# Substitutions in a nanobody against an anti-sigma factor antagonist

The target was an anti-sigma factor antagonist from Cyanophyceae.

Target sequence: MPPIATNSIVKVVRPSDSLNGNKINSFLKEVSEAISTETKAVLINLQDVIFMDSSGLGAIVSAFKTVCSVGVRFAICSINDQVKMLFELTGMDQVFDIFADQDEFVSKVLLS

Starting nanobody, numbered sequentially along the chain: QVQLQESGGGLVQAGGSLRLSCAASGTISSINLMGWYRQAPGKERELVASILFSGSAYYADSVKGRFTISRDNAKNTVYLQMNSLKPEDTAVYYCAVGYGGDYRLEGAYDYWGQGTQVTVSS

Predicted structure:
Amino acid sequence: MPPIATNSIVKVVRPSDSLNGNKINSFLKEVSEAISTETKAVLINLQDVIFMDSSGLGAIVSAFKTVCSVGVRFAICSINDQVKMLFELTGMDQVFDIFADQDEFVSKVLLS
Amino acid sequence: QVQLQESGGGLVQAGGSLRLSCAASGTISSINLMGWYRQAPGKERELVASILFSGSAYYADSVKGRFTISRDNAKNTVYLQMNSLKPEDTAVYYCAVGYGGDYRLEGAYDYWGQGTQVTVSS
């Protein structure tokens, strides 16, 4: 089997500003479409997410379950203080594997 | 499709140290969660420590400050350094790995080792 190209090994989903409403459906569709036979990891890059409420968290939890159910690594990066606090308050900081930024995650995947 | 091989168990005097290792092989590229459970005679199996791919680690209250979990992602190996061992630490220790989930729940671990005996004499 030929080696998997770097872009096809780690798939990055980067939702815009606020994860709510119709954005939730397109986000979950993008996560689902990121999974292929060559996908080793899905990284949710929250760099652009300024604010997250409970519906946004629910979307992240749904993405987590989908990705893990097919044996693909799930990670989150680049959360701001509001999102960090939401994760801590709900205990999701104990569930999600969270990295400072995309480069940190990609580097660790390539070295493993 | 994942095989786990524990090693490093044995008999040690109270106050001593042991280092457990667990090497994962097979279809291991997606393993995110690694951990150690233990089961003493007559007791329920309990989580000892767990570690994520990032290196984020959790410890049971009973072992905090004495045990250290670590992983070598290049070798797909998880370690448990056990210091200041007590007779109460006597148990069969199981390596467990999973793709993800709540580390506190056994259901988050998809594959389990056969276990290695640790006996701490007084």
């Amino acid at each position: 089997m030929p080696p998997i190209a770097t872009n096809s090994i780690v798939k990055v989903v980067r939702p815009s500003d606020s994860l709510n409403g119709n954005k939730i459906n397109s986000f979950l569709k993008e996560v689902s479409e990121a999974i292929s036979t060559e996908t080793k990891a899905v990284l949710i890059n929250l760099q652009d997410v300024i604010f997250m409420d409970s519906s946004g968290l629910g979307a992240i939890v749904s993405a987590f379950k989908t990705v893990c159910s097919v044996g693909v690594r799930f990670a989150i990066c680049s959360i701001n203080d509001q999102v960090k606090m939401l994760f801590e308050l709900t205990g999701m900081d104990q569930v999600f594997d969270i990295f400072a930024d995309q480069d940190e995650f990609v580097s660790k995947v390539l070295l493993s | 499709q994942v095989q786990l091989q524990e090693s490093g168990g044995g008999l040690v005097q109270a106050g001593g140290s042991l280092r457990l290792s667990c090497a994962a092989s097979g279809t291991i590229s997606s393993i995110n969660l690694m951990g150690w459970y233990r089961q003493a005679p007559g007791k329920e199996r309990e989580l000892v420590a767990s570690i994520l791919f990032s290196g984020s680690a959790y410890y049971a209250d009973s072992v905090k400050g004495r045990f250290t979990i670590s992983r070598d992602n290049a070798k797909n190996t998880v370690y448990l350094q056990m210091n200041s061992l007590k007779p109460e630490d006597t148990a069969v220790y199981y390596c467990a790995v999973g793709y993800g989930g709540d580390y506190r729940l056994e259901g988050a671990y998809d594959y389990w080792g056969q276990g290695t005996q640790v006996t701490v004499s007084s």

Every structure and binding change described here came from computation rather than experiment.

## p.Ser30Val

We began in CDR1 with p.Ser30Val, and computed binding went down sharply. Ser30 had hydrogen-bonded to the backbone of target Gly71 and rested against Val72. Valine lacks a hydroxyl, which may explain the loss, although the variant could not be placed reliably. The starting design remained the incumbent, our best so far.

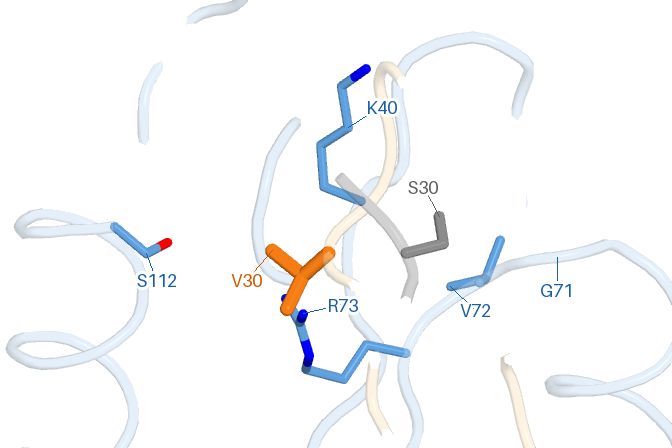
Position 30 in p.Ser30Val, overlaid on the earlier pose near target Gly71, Val72 and Arg73, with the old side chain gray, the new one orange and target residues blue. Each close-up shows one of several predicted models, with close polar atoms joined by dashes; some don't hold up in repeat predictions, and the text doesn't count them.

## p.Ser29Asp + p.Gly101Leu

Together, p.Ser29Asp + p.Gly101Leu were predicted to be very damaging. In CDR1, the Ser29 backbone had bonded to target Arg73, while Gly101 in CDR3 had grazed target Phe64 and Val95. No dependable pose emerged, and this round could not separate the two substitutions.

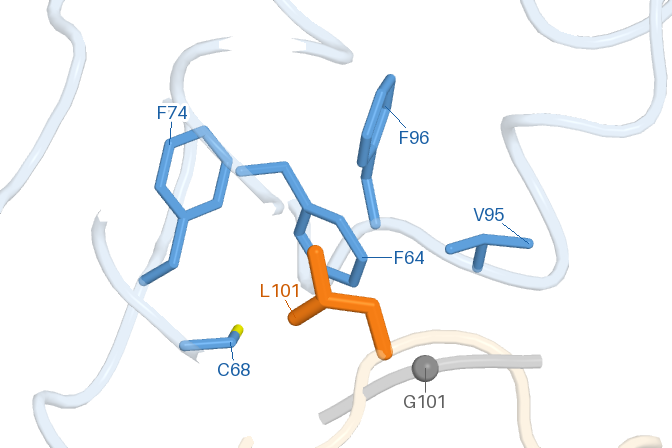
The p.Gly101Leu substitution, overlaid on the earlier pose near target Phe64 and Val95.

## p.Ser54Met

With p.Ser54Met in CDR2, the modelled interaction got much weaker. Ser54 had bonded to target Asp97 through both backbone and side chain, and lay against Phe99. A hydroxyl suits a carboxylate partner, and the longer, nonpolar methionine probably could not stand in. Its own placement was uncertain.

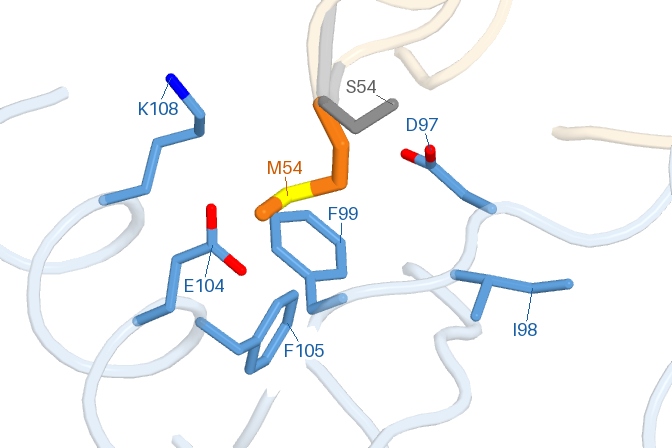
The p.Ser54Met substitution, overlaid on the earlier pose near target Asp97 and Phe99.

## p.Ser29Glu + p.Tyr58Asn

Next came p.Ser29Glu + p.Tyr58Asn, and predicted binding was improved. Glu29 kept the backbone bond to target Arg73, and neighboring Ser30 gained a bond to the backbone of target Lys40. In CDR2, Tyr58 had made no consistent contact, whereas Asn58 brushed target Gln94. Neither substitution could be credited alone, and both entered the new incumbent.

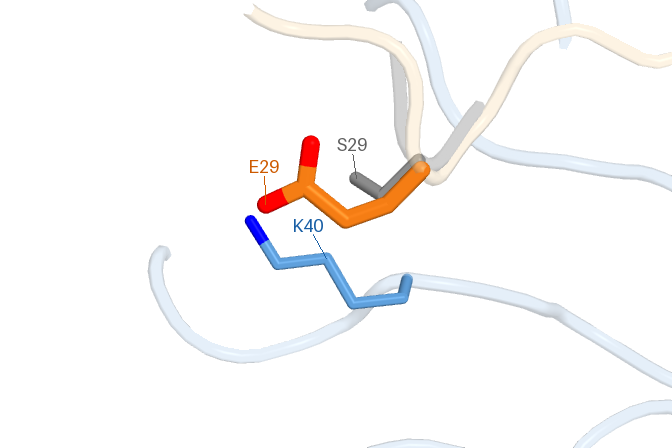
The p.Ser29Glu substitution beside target Lys40.

## p.Asn58Gln

At the same CDR2 position, p.Asn58Gln was expected to enhance affinity. A glancing contact with target Gln94 became proper packing, plausibly because an extra methylene gave the amide more reach. We carried Gln58 forward.

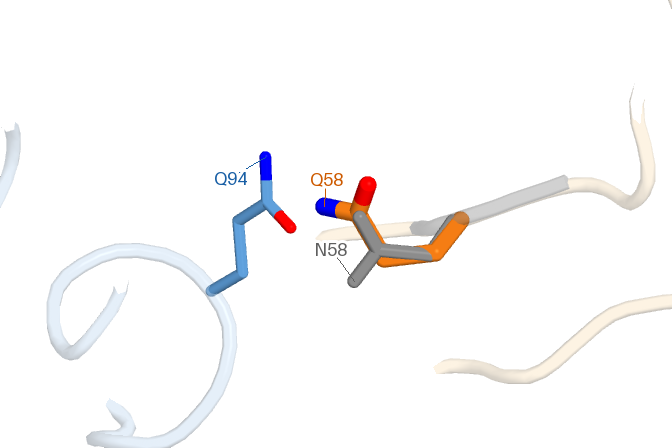
The p.Asn58Gln substitution beside target Gln94.

## p.Glu29Ser

The reversal p.Glu29Ser left predicted binding essentially unchanged. Either residue bonded to target Arg73 through its backbone, although nanobody Ser30 now lost its packing against target Val72. Glutamate therefore seemed to add little, hinting that position 58 had mattered more in the earlier pair. The incumbent kept Glu29.

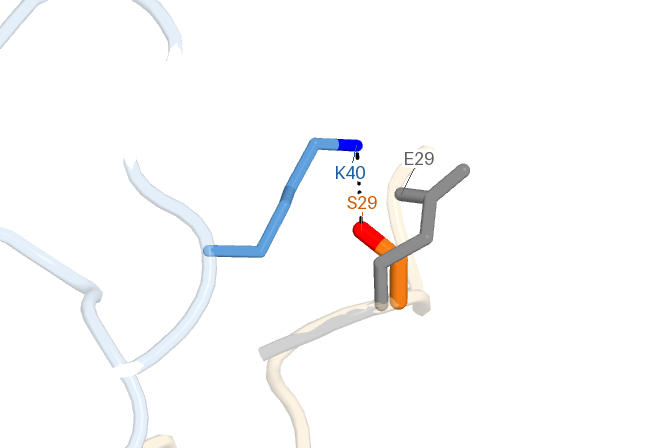
The p.Glu29Ser substitution beside target Lys40.

## p.Tyr99Asn

In CDR3, p.Tyr99Asn was predicted to be tolerated, with no clear gain. Asparagine preserved the packing on target Gly71 and added a bond to the backbone of Cys68. Meanwhile, nanobody Ser30 lost target Lys40 and Val72, and framework Arg71 no longer sat near the like-charged target Arg73. These changes may have cancelled out, and Tyr99 stayed.

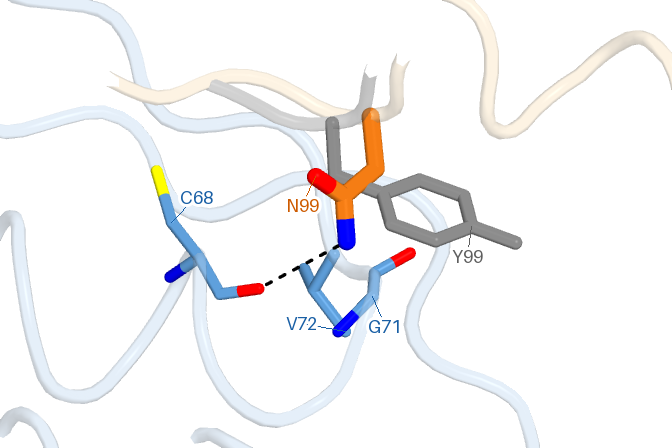
The p.Tyr99Asn substitution near target Cys68, Gly71 and Val72.

## p.Phe53Tyr

Computed binding fell steeply with p.Phe53Tyr in CDR2. Phe53 had nestled among target Arg73 and Phe99 on the strands, Phe105, Lys108 and Val109 on a helix, and the terminal Ser112. Tyrosine kept the backbone bond to Asp97 and gained a bond to the Lys108 backbone, but packed only on Arg73 and Val109. This largely hydrophobic pocket apparently could not accept a hydroxyl without unseating the ring.

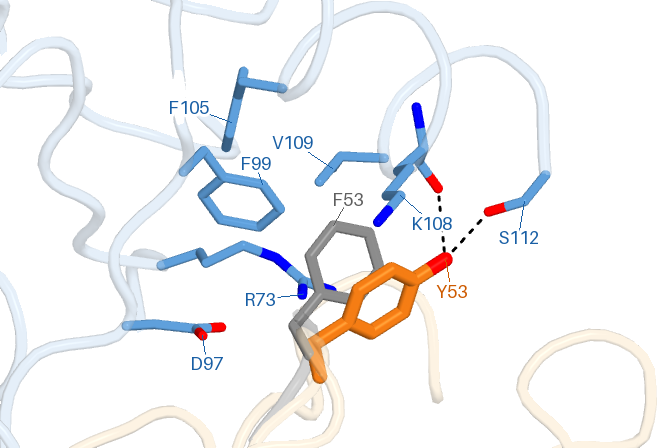
The p.Phe53Tyr substitution among target Arg73, Phe99, Phe105, Lys108 and Val109.

## p.Leu52Lys

Next door in CDR2, p.Leu52Lys was expected to reduce affinity. Like leucine, lysine packed on target Asp97, and it added bonds to the backbones of Asp93, Gln94 and Phe96. However, nanobody Asn32 lost its bond to target Arg73, and Gln58 lost its packing on Gln94. Those losses, and the cost of taking a charge out of water, may have outweighed the new bonds.

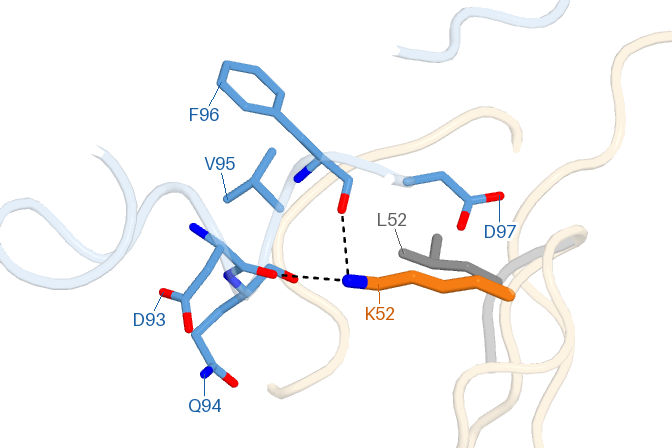
The p.Leu52Lys substitution near target Asp93, Gln94, Phe96 and Asp97.

## p.Asn32Leu + p.Leu52Arg

For p.Asn32Leu + p.Leu52Arg, predicted binding was greatly reduced. In the incumbent, Asn32 of CDR1 bonded to target Arg73 and Asp97, with Leu52 also against Asp97. The pair removed an amide and introduced a bulky charge. Either could have hurt, and no trustworthy pose was available to tell us more.

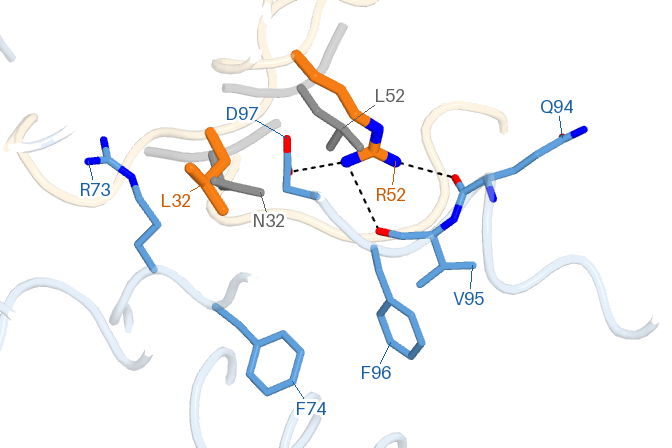
The p.Asn32Leu + p.Leu52Arg substitutions, overlaid on the earlier pose near target Arg73 and Asp97.

## p.Tyr103Arg

The modelled interaction got stronger with p.Tyr103Arg in CDR3. Tyrosine had packed on target Gln94 and hydrogen-bonded to it. Arginine kept the packing and bonded backbone to backbone, while nanobody Arg104 also settled against Gln94. Some contacts were lost, including nanobody Tyr99 with target Gly71 and Ser30 with Lys40. No salt bridge appeared, so the gain may have come from a better-seated loop. This design became the incumbent.

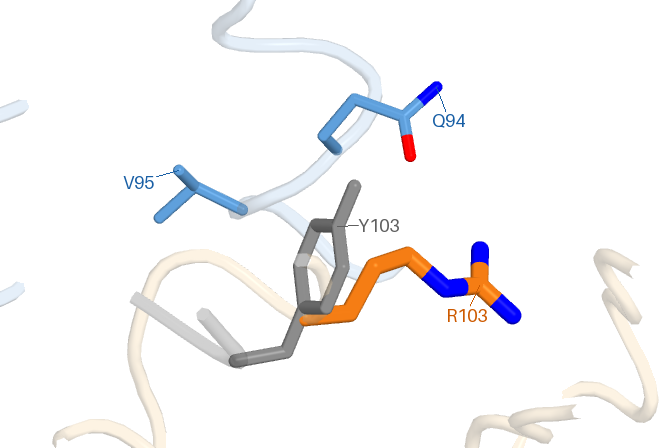
The p.Tyr103Arg substitution beside target Gln94 and Val95.

## p.Asp102Gln

One residue earlier in CDR3, p.Asp102Gln sent computed binding down. Both side chains packed on target Val95, but nanobody Arg103 and Arg104 lost their packing on Gln94, even as Tyr99 regained target Gly71. Aspartate may have helped hold the neighboring arginines in place, and we kept it.

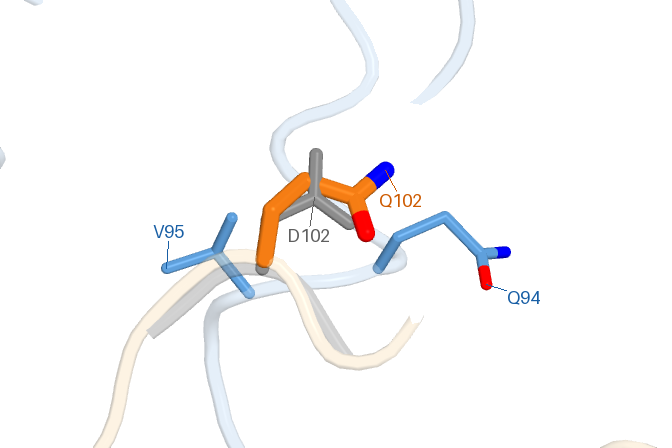
The p.Asp102Gln substitution beside target Gln94 and Val95.

## p.Ile31Tyr + p.Phe53His

The combination p.Ile31Tyr + p.Phe53His was predicted to be severely damaging. Ile31 in CDR1 had offered a backbone bond to target Arg73, and Phe53 had filled the pocket. The more polar histidine plausibly suited that pocket poorly, but the pose was unresolved and the two effects could not be separated.

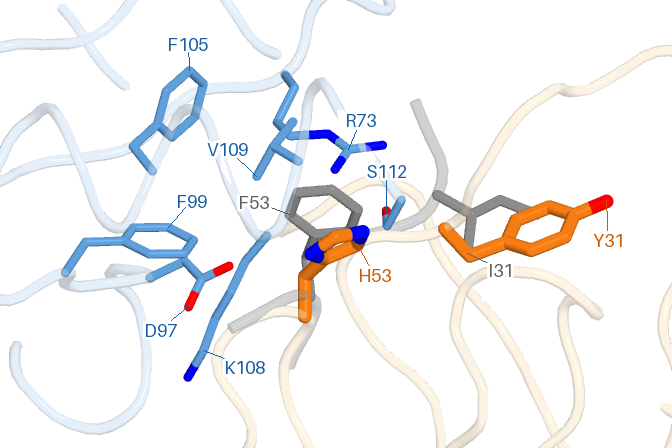
The p.Ile31Tyr + p.Phe53His variant, overlaid on the earlier pose near target Arg73, Phe99 and Phe105.

## p.Phe53Gln

On its own, p.Phe53Gln made the modelled interaction far weaker. Glutamine bonded to target Arg73 and kept the backbone bond to Asp97, but packed only on Val109. In CDR1, Glu29 and Ile31 lost their bonds to Arg73, and Ser30 lost its bond to target Gly71. The ring thus seemed to support the neighboring loop's fit as well.

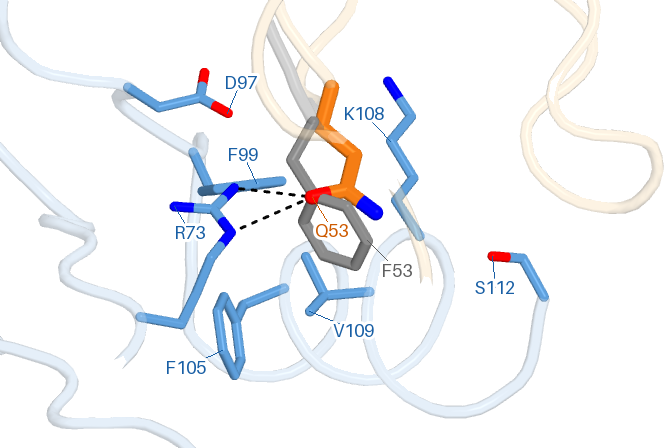
The p.Phe53Gln substitution near target Arg73, Asp97 and Val109.

## p.Gly101Val

Back in CDR3, p.Gly101Val was expected to reduce affinity drastically, and the variant had no convincing placement. Glycine had only skimmed target Phe64, Gln94 and Val95. Perhaps a side chain had no room there, or the loop needed glycine's flexibility. Either reading would also fit the earlier pair containing Leu101.

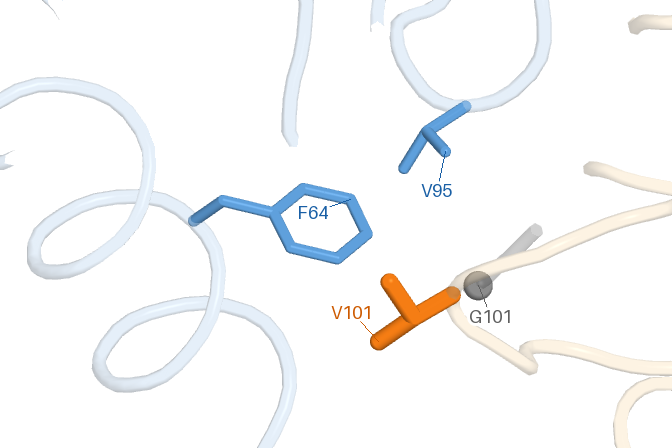
The p.Gly101Val substitution, overlaid on the earlier pose near target Phe64 and Val95.

## p.Phe53Val

Predicted binding was reduced by p.Phe53Val. The backbone bond to target Asp97 survived, but all the ring's packing disappeared, presumably because valine was too short. New bonds from nanobody Ser54 and framework Asn73 to target Lys108, and from Arg103 to Gln94, did not compensate.

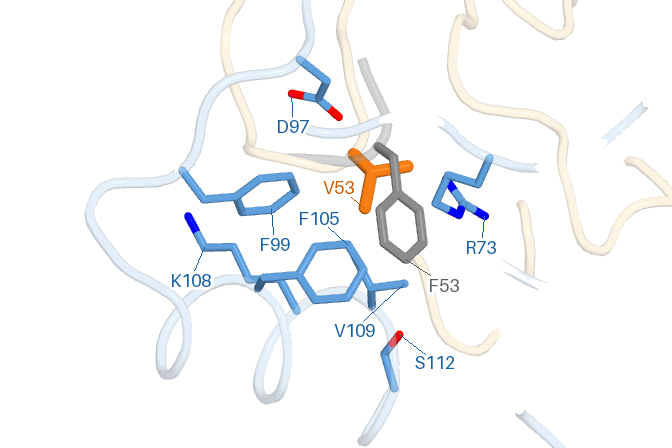
The p.Phe53Val substitution near target Asp97, Phe99 and Phe105.

## p.Phe53Met

With p.Phe53Met, computed binding went down. Methionine kept the Asp97 backbone bond and reached target Arg73 and Val109, but missed Phe99 and Phe105. Nanobody Asn32 also lost its bond to Arg73. Like valine, methionine cost less than the polar replacements, suggesting that both hydrophobicity and ring shape mattered.

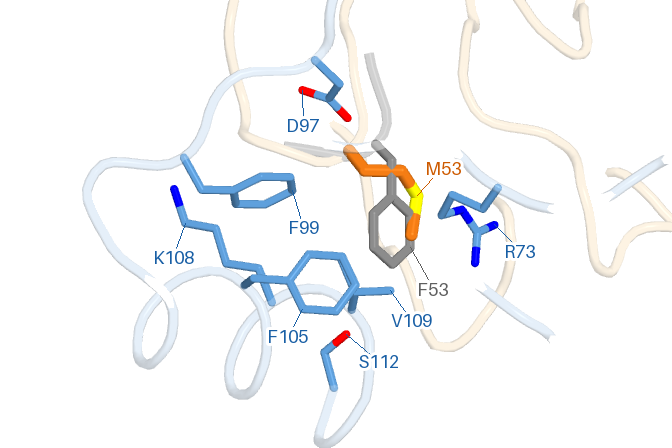
The p.Phe53Met substitution near target Arg73, Phe99, Phe105 and Val109.

## The resulting design

The best design overall carried p.Ser29Glu + p.Tyr58Gln + p.Tyr103Arg. Its predicted binding was greatly improved over the start, and its interface was modelled with confidence.

Final sequence: QVQLQESGGGLVQAGGSLRLSCAASGTIESINLMGWYRQAPGKERELVASILFSGSAQYADSVKGRFTISRDNAKNTVYLQMNSLKPEDTAVYYCAVGYGGDRRLEGAYDYWGQGTQVTVSS

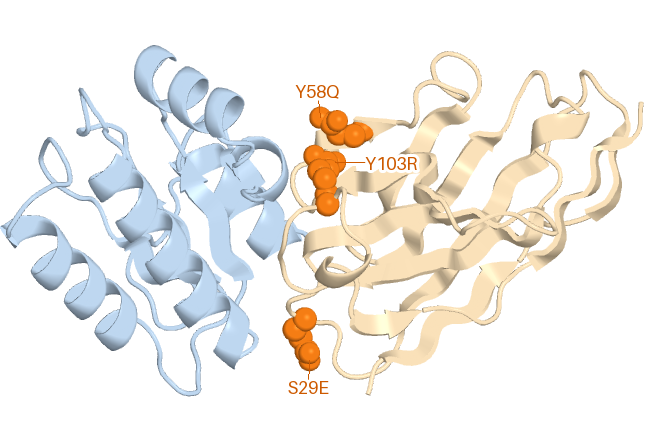
The whole final complex, with the target pale blue, the nanobody pale orange and side chains that differ from the start as orange spheres.

## What the predictions favored

Above all, the predictions favored phenylalanine at nanobody position 53, filling the pocket around target Phe99, Phe105 and Val109. Beside it, they favored a small hydroxyl at 54 and an uncharged leucine at 52, both facing target Asp97. In CDR1, Ser30 bonded to target Gly71, while the Asn32 side chain and the backbones of 29 and 31 held target Arg73. Positions 29 and 99 allowed some choice of side chain.

The predicted gains clustered around target Gln94, with arginine at nanobody position 103 and glutamine at 58, although Gln58 showed no steady contact in the final model. Gly101 and Asp102 were best left alone. The predictions argued against polar or smaller residues at 53, hydrophobic replacements for Ser30 or Ser54, positive charge at 52 and bulk at 101. Extra hydrogen bonds were not enough when they came at the expense of existing packing.